The target is a GAF domain-containing protein from Caulobacter, possibly a single domain of it: MFIAQIYPARDVARVAALRRLEILDTPPTVEFDQIAWSAKTLFETSAAFVSFVDEDRQWFKARAGADMVETDRSASFCSHCIAYRNPLWIEDARDDPRVFDNPFVTGAPFIRFYAGAPIRDVDGWLLGTVCVIDTQPRAHDLRLETGLIALAGMASALLGG

The starting binder is a nanobody, numbered sequentially along its chain: QVQLQESGGGLEQPGGSLRLSCATSGVPSYYLSLGWYRQAPGKQRELVATFKGEKRIKYADFVEGRFTISRDNAKNTVYLQMNGLRPEDTAVYYCHASVVGAPTFRSLDYWGQGTQVTVSS

The predicted pose of the binder on its target:
């Protein structure tokens, strides 16, 4: 329970920081699209995203191999990455106590693998992730995780500049 | 297979009310969107009201508080309560579901046959 929890006052401030960027509901851009496609290509997964976690939804600034614009925050794997405050690697979602009952695990698209790295603003708020997902499990791979962290750093830099 | 069947359309006077029903089958427990669109002659199909996931609801601006979307999960039915009807609400009303496909993480859209709502001028 405490691992998935973001304190309410802290989350209010985080969401305010996200909304001050005025990035939510904006059109796609080449820079963020390239990050999502680089993650998908690096991992050879079915889909990759640049995801921002708002108060009640996750919203996708970029999508590679997918066309969903947003989902409920309660269905977001990225919400667990933000709460963890570190890169998150879930080898098989069916075995993870945070997500085994997630509707995208128990139903279509039957997610098995997730990896995500946090996106930070200039003040250090964790606003979202660069992430990849697939329907086949994936053993942890430090080199791929390091590449994902680098892509999230590039996404963070785009927020600052 | 997702199937959607609308009912409850008809002719009303301005200021009147109608309740549309959409019987659903095969809709997954989690969906991206489940709700109502409409299409008037010569116009593009447009959102009226929809559930977005578990807890969020979106209404088009033109609804102006006059319509209310609801659902009865025991009956697998989605409703649109339409009050304060105006001649410009005349359209075919469609039930719509958007769900996530497998294995490709793409949205799949399903539409009902439509039900005609006519508000006399």
């Amino acid at each position: 329970m405490f691992i998935a929890q973001i304190y309410p006052a802290r989350d209010v401030a985080r969401v305010a920081a996200l909304r001050r960027l005025e990035i939510l509901d904006t059109p796609p851009t080449v820079e963020f699209d390239q990050i999502a496609w680089s993650a998908k290509t690096l991992f050879e997964t079915s889909a990759a995203f640049v995801s921002f976690v708002d108060e009640d939804r996750q919203w996708f600034k970029a999508r590679a191999g997918a066309d969903m614009v947003e989902t409920d925050r309660s269905a977001s794997f990225c919400s667990h990455c933000i709460a963890y405050r570190n890169p998150l690697w879930i080898e098989d979602a069916r075995d993870d106590p945070r997500v085994f009952d997630n509707p995208f695990v128990t139903g279509a698209p039957f997610i098995r693998f997730y990896a995500g790295a946090p996106i930070r603003d200039v003040d250090g708020w964790l606003l979202g992730t660069v992430c990849v997902i697939d329907t086949q499990p994936r053993a942890h791979d430090l080199r791929l995780e390091t590449g994902l962290i680098a892509l999230a750093g590039m996404a963070s830099a785009l927020l600052g500049g | 297979q997702v199937q959607l069947q609308e009912s409850g359309g008809g002719l009303e006077q301005p200021g009147g009310s109608l309740r549309l029903s959409c019987a659903t089958s095969g809709v997954p427990s989690y969906y991206l969107s489940l709700g109502w669109y409409r299409q008037a002659p010569g116009k593009q199909r447009e959102l009226v009201a929809t559930f977005k996931g578990e807890k969020r609801i979106k209404y088009a601006d033109f609804v102006e508080g006059r319509f209310t979307i609801s659902r009865d999960n025991a009956k697998n039915t989605v409703y649109l309560q339409m009050n304060g009807l105006r001649p410009e609400d005349t359209a075919v009303y469609y039930c719509h579901a958007s769900v996530v496909g497998a294995p490709t993480f793409r949205s799949l859209d399903y539409w009902g046959q439509g039900t005609q709502v006519t508000v006399s001028s």

The site combines an acidic stretch of the target (Asp67, Glu70 and Asp72) with nonpolar surface at Met68, Pro103, Phe104 and Ala108 to Phe110. The binder meets it with all three of its variable loops. In CDR1, Tyr30 lies against target Asp72, Pro103 and Phe104. In CDR2, Lys52 forms a salt bridge with target Glu70, and Arg56 with target Glu70 and Asp72. In CDR3, Val100 rests on the nonpolar surface, Phe105 reaches a patch around target Ala47 and Ile133, and Ser107 hydrogen-bonds to target Asp67.

Each design is made from, and compared with, the best so far, called the reference. Every gain, loss or lack of effect described here is computed rather than measured, as are the structures.

## Design 1: Arginine at 100

Val100→Arg is predicted to be severely damaging. Arginine touches the same target residues as valine: Met68, Phe104, Ala108 and Pro109. None can balance its charge, which probably makes the setting costly. Binder Lys52 also loses its salt bridge with target Glu70.

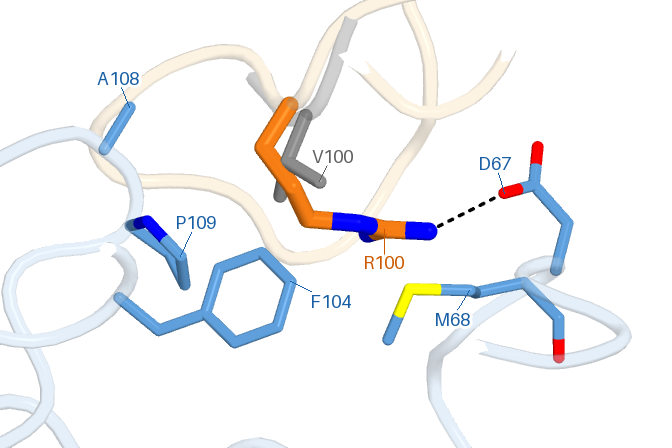
Val100→Arg, with the old side chain in gray, the new in orange, and target Asp67, Met68, Phe104, Ala108 and Pro109 in blue. Here and below, any dashes link polar atoms that lie close in one sampled model; a bond that most other predictions lack is treated as absent in the text.

## Design 2: Positions 103 and 107

With Pro103→Gly and Ser107→Thr, predicted binding is stronger, and both swaps enter the reference. Threonine keeps serine's hydrogen bonds to target Asp67 and, with its extra methyl group, packs against Asp67 and Met68. Glycine, like the proline, only grazes the target, but may let the loop settle differently.

Binder Tyr30 gains a hydrogen bond to target Asp72, and binder Phe105 a backbone bond to target Asp67, while binder Leu32 and Val100 give up some packing. Neither swap can be credited alone.

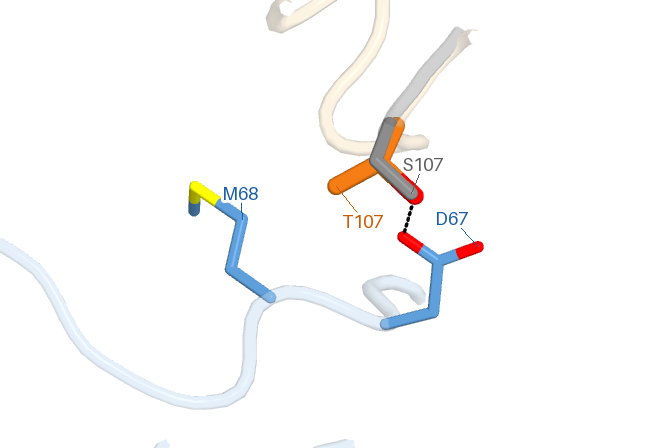
Ser107→Thr beside target Asp67 and Met68.

## Design 3: Tyrosine at 107

Thr107→Tyr makes predicted binding much weaker. Tyrosine still lies against target Asp67 and Met68 and bonds to the backbone of target Val69, but the hydrogen bonds to Asp67 disappear. A short hydroxyl side chain seems to suit this spacing, and a new salt bridge from binder Arg106 to target Asp67 does not compensate.

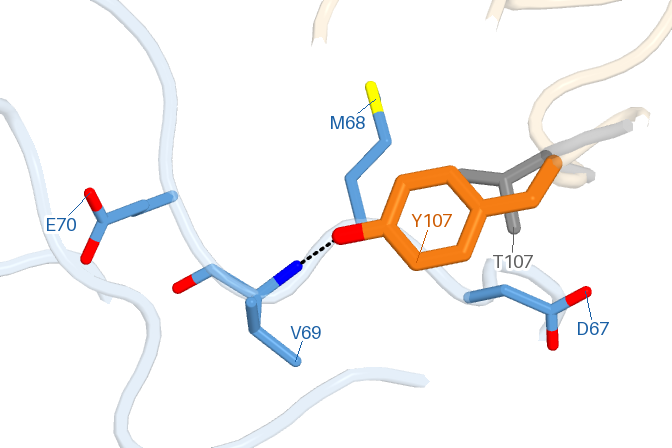
Thr107→Tyr with target Asp67, Met68, Val69 and Glu70.

## Design 4: Positions 56 and 100

Together, Arg56→Glu and Val100→Tyr are predicted to be highly damaging. Glutamate finds no lasting contact where arginine pairs with target Glu70 and Asp72. Tyrosine trades target Pro109 for Phe104 and Ala108. Repulsion from the acidic stretch is a plausible cause, although the ring's bulk may contribute.

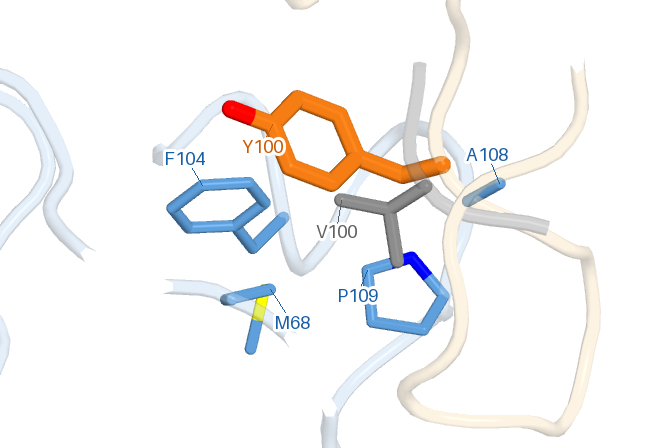
Val100→Tyr with target Met68, Phe104, Ala108 and Pro109.

## Design 5: Positions 53 and 54

Gly53→Ala with Glu54→Leu leaves predicted binding far weaker. Alanine now presses on target Asp72, while leucine loses the backbone hydrogen bond that binder Glu54 makes to it. Removing a negative charge near an aspartate might seem helpful, but the shape of this turn may matter more. The swaps' separate effects are unknown.

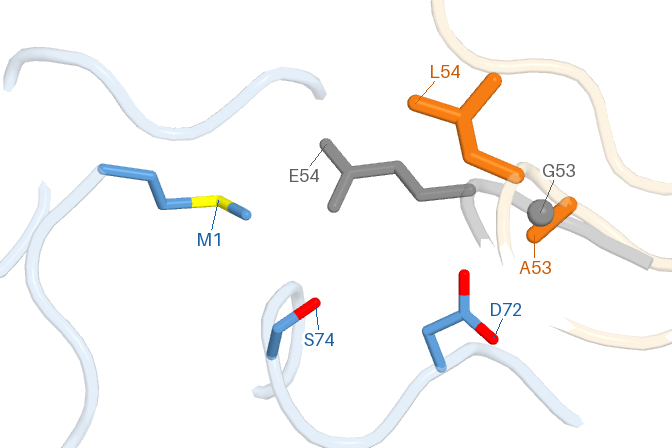
Gly53→Ala and Glu54→Leu near target Met1, Asp72 and Ser74.

## Design 6: Methionine at 32

Leu32→Met is predicted to be tolerated, and the reference stays. Methionine settles against target Met68 and Phe104, which leucine only brushes. Binder Thr107 meanwhile loses its contact with target Met68, so packing may be redistributed more than increased.

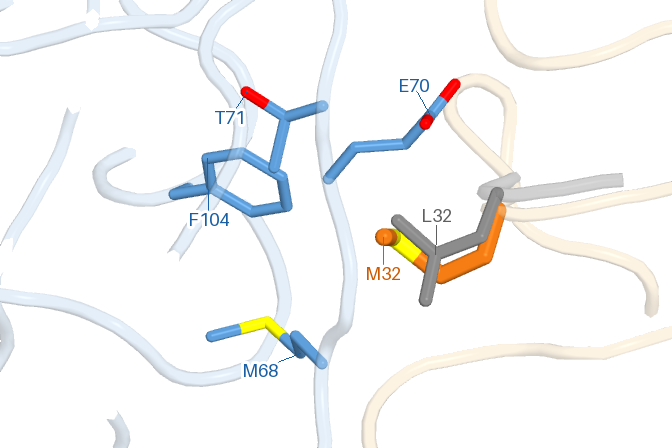
Leu32→Met with target Met68, Glu70, Thr71 and Phe104.

## Design 7: Positions 103 and 106

After Gly103→Ser and Arg106→Tyr, predicted binding is essentially unchanged, and neither is kept. Serine remains as peripheral as glycine. Tyrosine lies along target Gly65, Ala66 and Asp67, which arginine scarcely reaches, yet the closer contact brings the pair no net benefit.

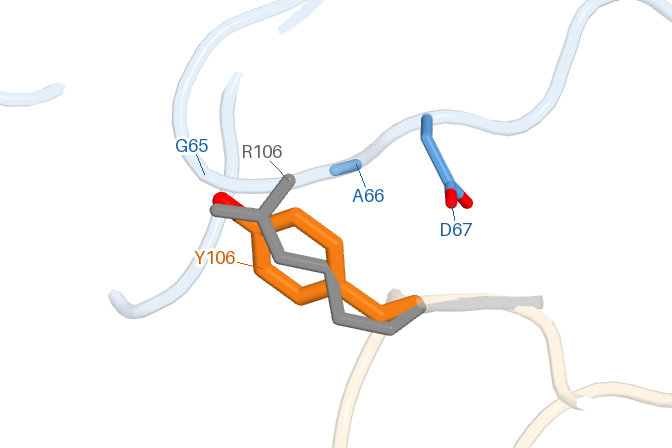
Arg106→Tyr alongside target Gly65, Ala66 and Asp67.

## Design 8: Histidines at 30 and 32

The pair Tyr30→His and Leu32→His is predicted to be tolerated, without displacing the reference. His30 keeps the packing on target Pro103 and Phe104 but hydrogen-bonds to the backbone of target Ala108 instead of to Asp72. His32 makes firmer contact than leucine, meeting target Met68 and bonding to the Val69 backbone. These gains may offset the losses, which include the salt bridge from binder Lys52 to target Glu70.

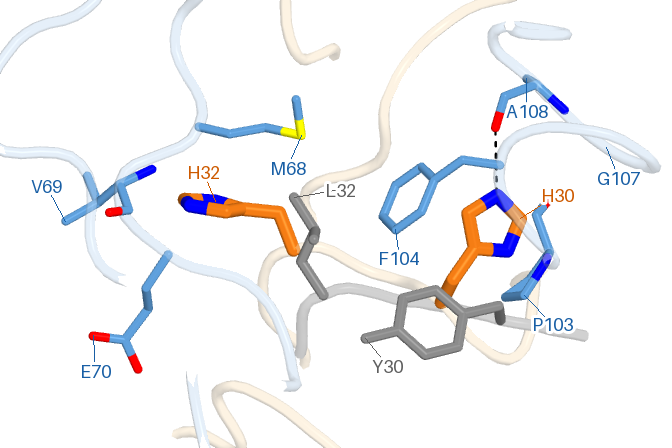
Tyr30→His and Leu32→His among target Met68, Val69, Pro103, Phe104 and Ala108.

## Design 9: Lysine at 56

Arg56→Lys gives weaker predicted binding. The charge is conserved, but the salt bridges to target Glu70 and Asp72 vanish, along with the packing on target Asp56 and Arg57. Binder Lys52 also parts from target Glu70. Arginine's longer reach and broad guanidinium group probably span these acids in a way lysine cannot.

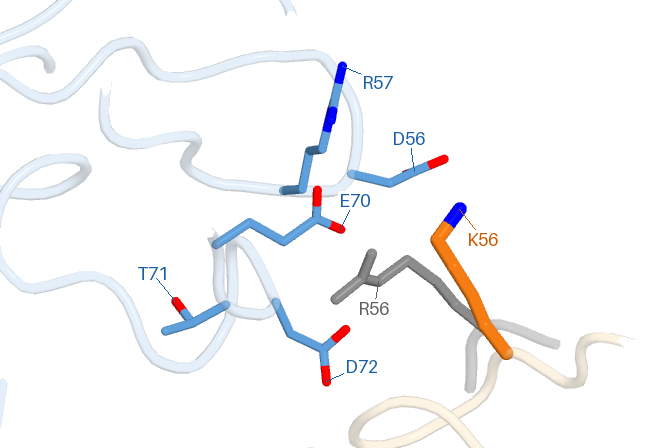
Arg56→Lys with target Asp56, Arg57, Glu70 and Asp72.

## Design 10: Rings at 53 and 100

Combining Gly53→Tyr and Val100→Phe is predicted to be very damaging. Tyrosine adds hydrogen bonds to target Glu70, and phenylalanine extends valine's packing to target Phe104 and Ala108. Binder Tyr30, however, loses its hold on target Asp72. One or both rings may gain their contacts by disturbing the existing fit.

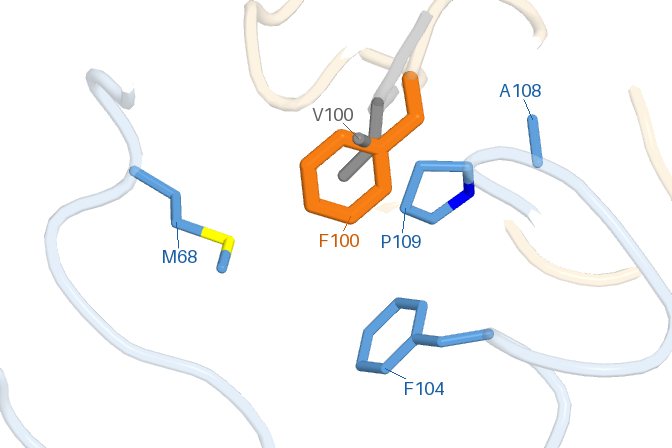
Val100→Phe with target Met68, Phe104, Ala108 and Pro109.

## Design 11: Positions 103 and 104

With Gly103→Pro, a return to the starting residue, and Thr104→Ile, predicted binding is weaker. Both positions touch the target only lightly before and after. Binder Phe105 shifts from target Asp134 and Thr135 toward Met68, and binder Thr107 loses packing on target Asp67. A stiffer loop could explain this, though proline's part is not isolated.

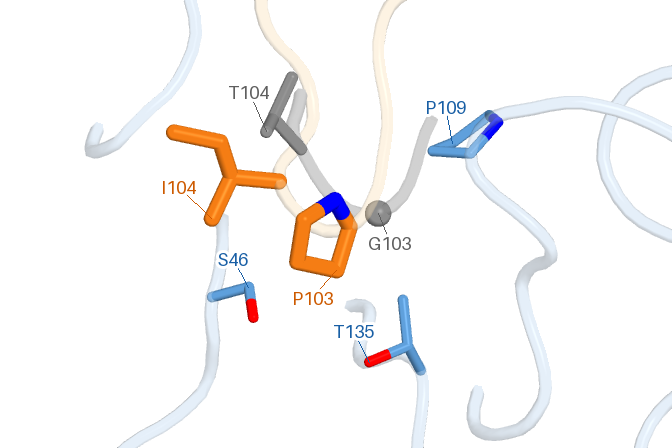
Gly103→Pro and Thr104→Ile near target Ser46, Pro109 and Thr135.

## Design 12: Leucine at 100

Val100→Leu is predicted to be tolerated, so valine stays. Leucine retains target Met68 and Pro109 and adds Phe104. Set beside the arginine result, this suggests that the surface accepts a little more bulk if it is nonpolar, without rewarding it.

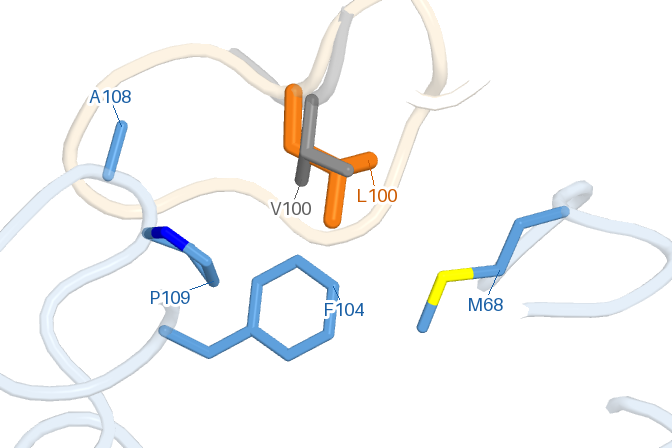
Val100→Leu with target Met68, Phe104, Ala108 and Pro109.

## Design 13: Arginine at 102

For Ala102→Arg, predicted binding is weaker. Alanine skims target Ala108 and Phe110, whereas arginine rests on Phe110, and nothing is lost elsewhere. The contacts do not explain the decline.

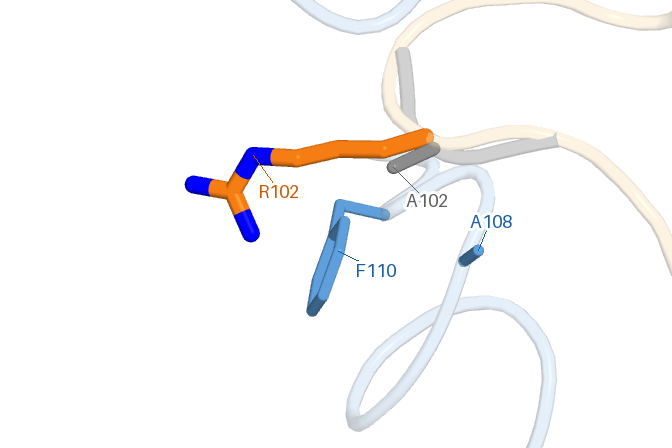
Ala102→Arg beside target Ala108 and Phe110.

## Design 14: Positions 30 and 107

Tyr30→Leu with Thr107→Trp is predicted to be severely damaging. The binder cannot be placed reliably on the target, so its new contacts are unknown. Both swaps remove hydroxyl groups from residues that hydrogen-bond to the target, at Asp72 and Asp67 respectively, and either could be responsible.

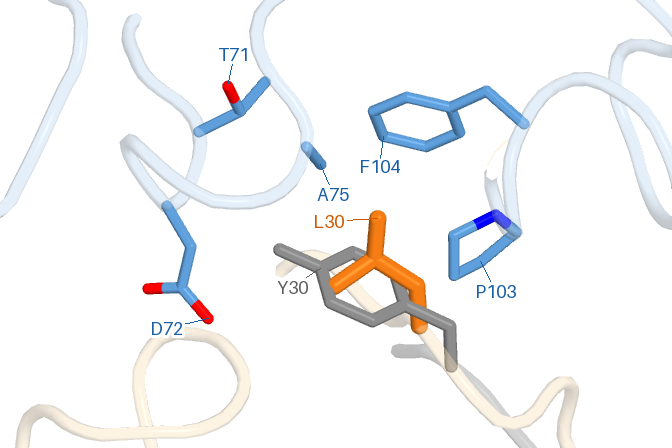
Tyr30→Leu with target Thr71, Asp72, Ala75, Pro103 and Phe104.

## Design 15: Valine at 28

Pro28→Val is predicted to be advantageous and joins the reference. Neither residue makes sustained contact with the target. Next door, binder Ser29 now packs against target Pro103 and hydrogen-bonds to its backbone, and binder Tyr30 reaches target Thr71, although binder Phe105 loses its backbone bond to target Asp67. Releasing proline's constraint probably lets CDR1 fit more closely.

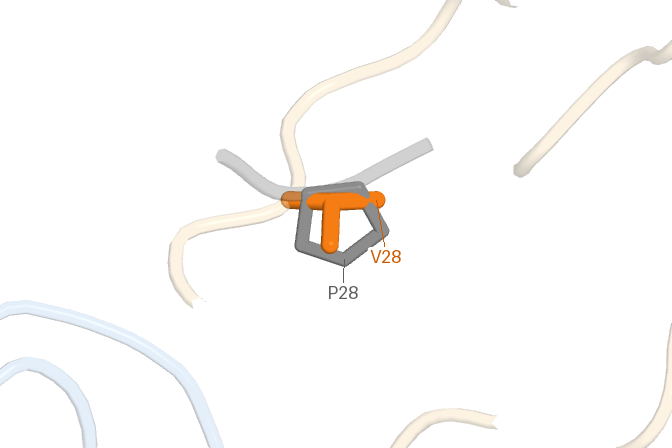
Pro28→Val, with no target residue near enough to be drawn.

## Design 16: Serine at 104

Thr104→Ser leaves predicted binding about the same and is not adopted. Either side chain merely grazes target Pro109, so the methyl group appears dispensable. Binder Phe105 regains its backbone bond to target Asp67, to no evident advantage.

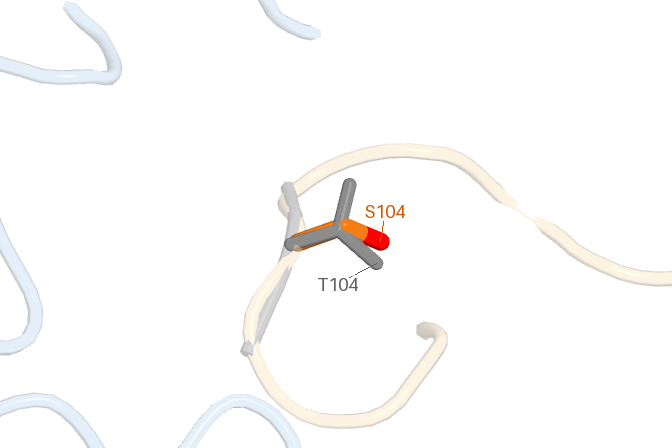
Thr104→Ser, with no target residue close enough to show.

## The resulting binder

Design 15 is the best overall. It carries Pro28→Val, Pro103→Gly and Ser107→Thr, its interface is modelled with confidence, and its predicted binding is much stronger than that of the starting binder.

Its sequence is: QVQLQESGGGLEQPGGSLRLSCATSGVVSYYLSLGWYRQAPGKQRELVATFKGEKRIKYADFVEGRFTISRDNAKNTVYLQMNGLRPEDTAVYYCHASVVGAGTFRTLDYWGQGTQVTVSS

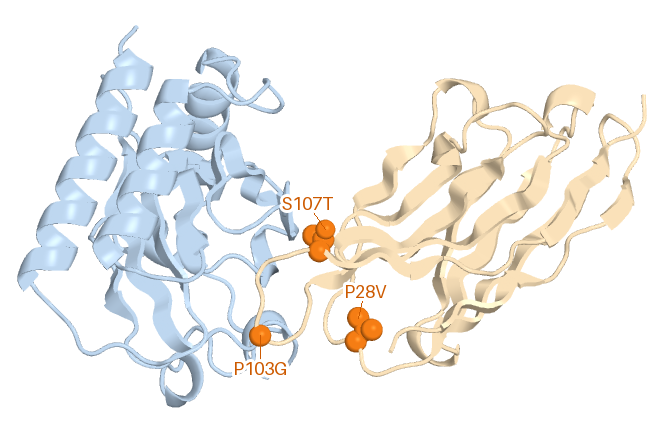
The whole final complex, with the target in pale blue, the binder in pale orange and the side chains that differ from the start as orange spheres.

## What the target wants

Along the target's acidic stretch, the predictions favor specific polar partners on the binder: arginine at 56 for target Glu70 and Asp72, supported by Lys52, and a short hydroxyl residue such as threonine at 107 for target Asp67. The binder's Gly53–Glu54 turn is best left intact.

On the nonpolar surface, they favor a ring at binder position 30 against target Pro103 and Phe104, valine or leucine at binder position 100, and alanine over arginine at 102. Binder Phe105 packs broadly around target Ala47, Pro109 and Ile133, though no swap tests it. Binder positions 32, 104 and 106 show some latitude.

The predictions argue against positive charge at binder positions 100 and 102, large rings at 107, and even lysine at 56. They also prefer loops without proline at binder position 28 and, less certainly, 103. Those positions have little side-chain contact with the target and appear to act by helping their neighbors fit.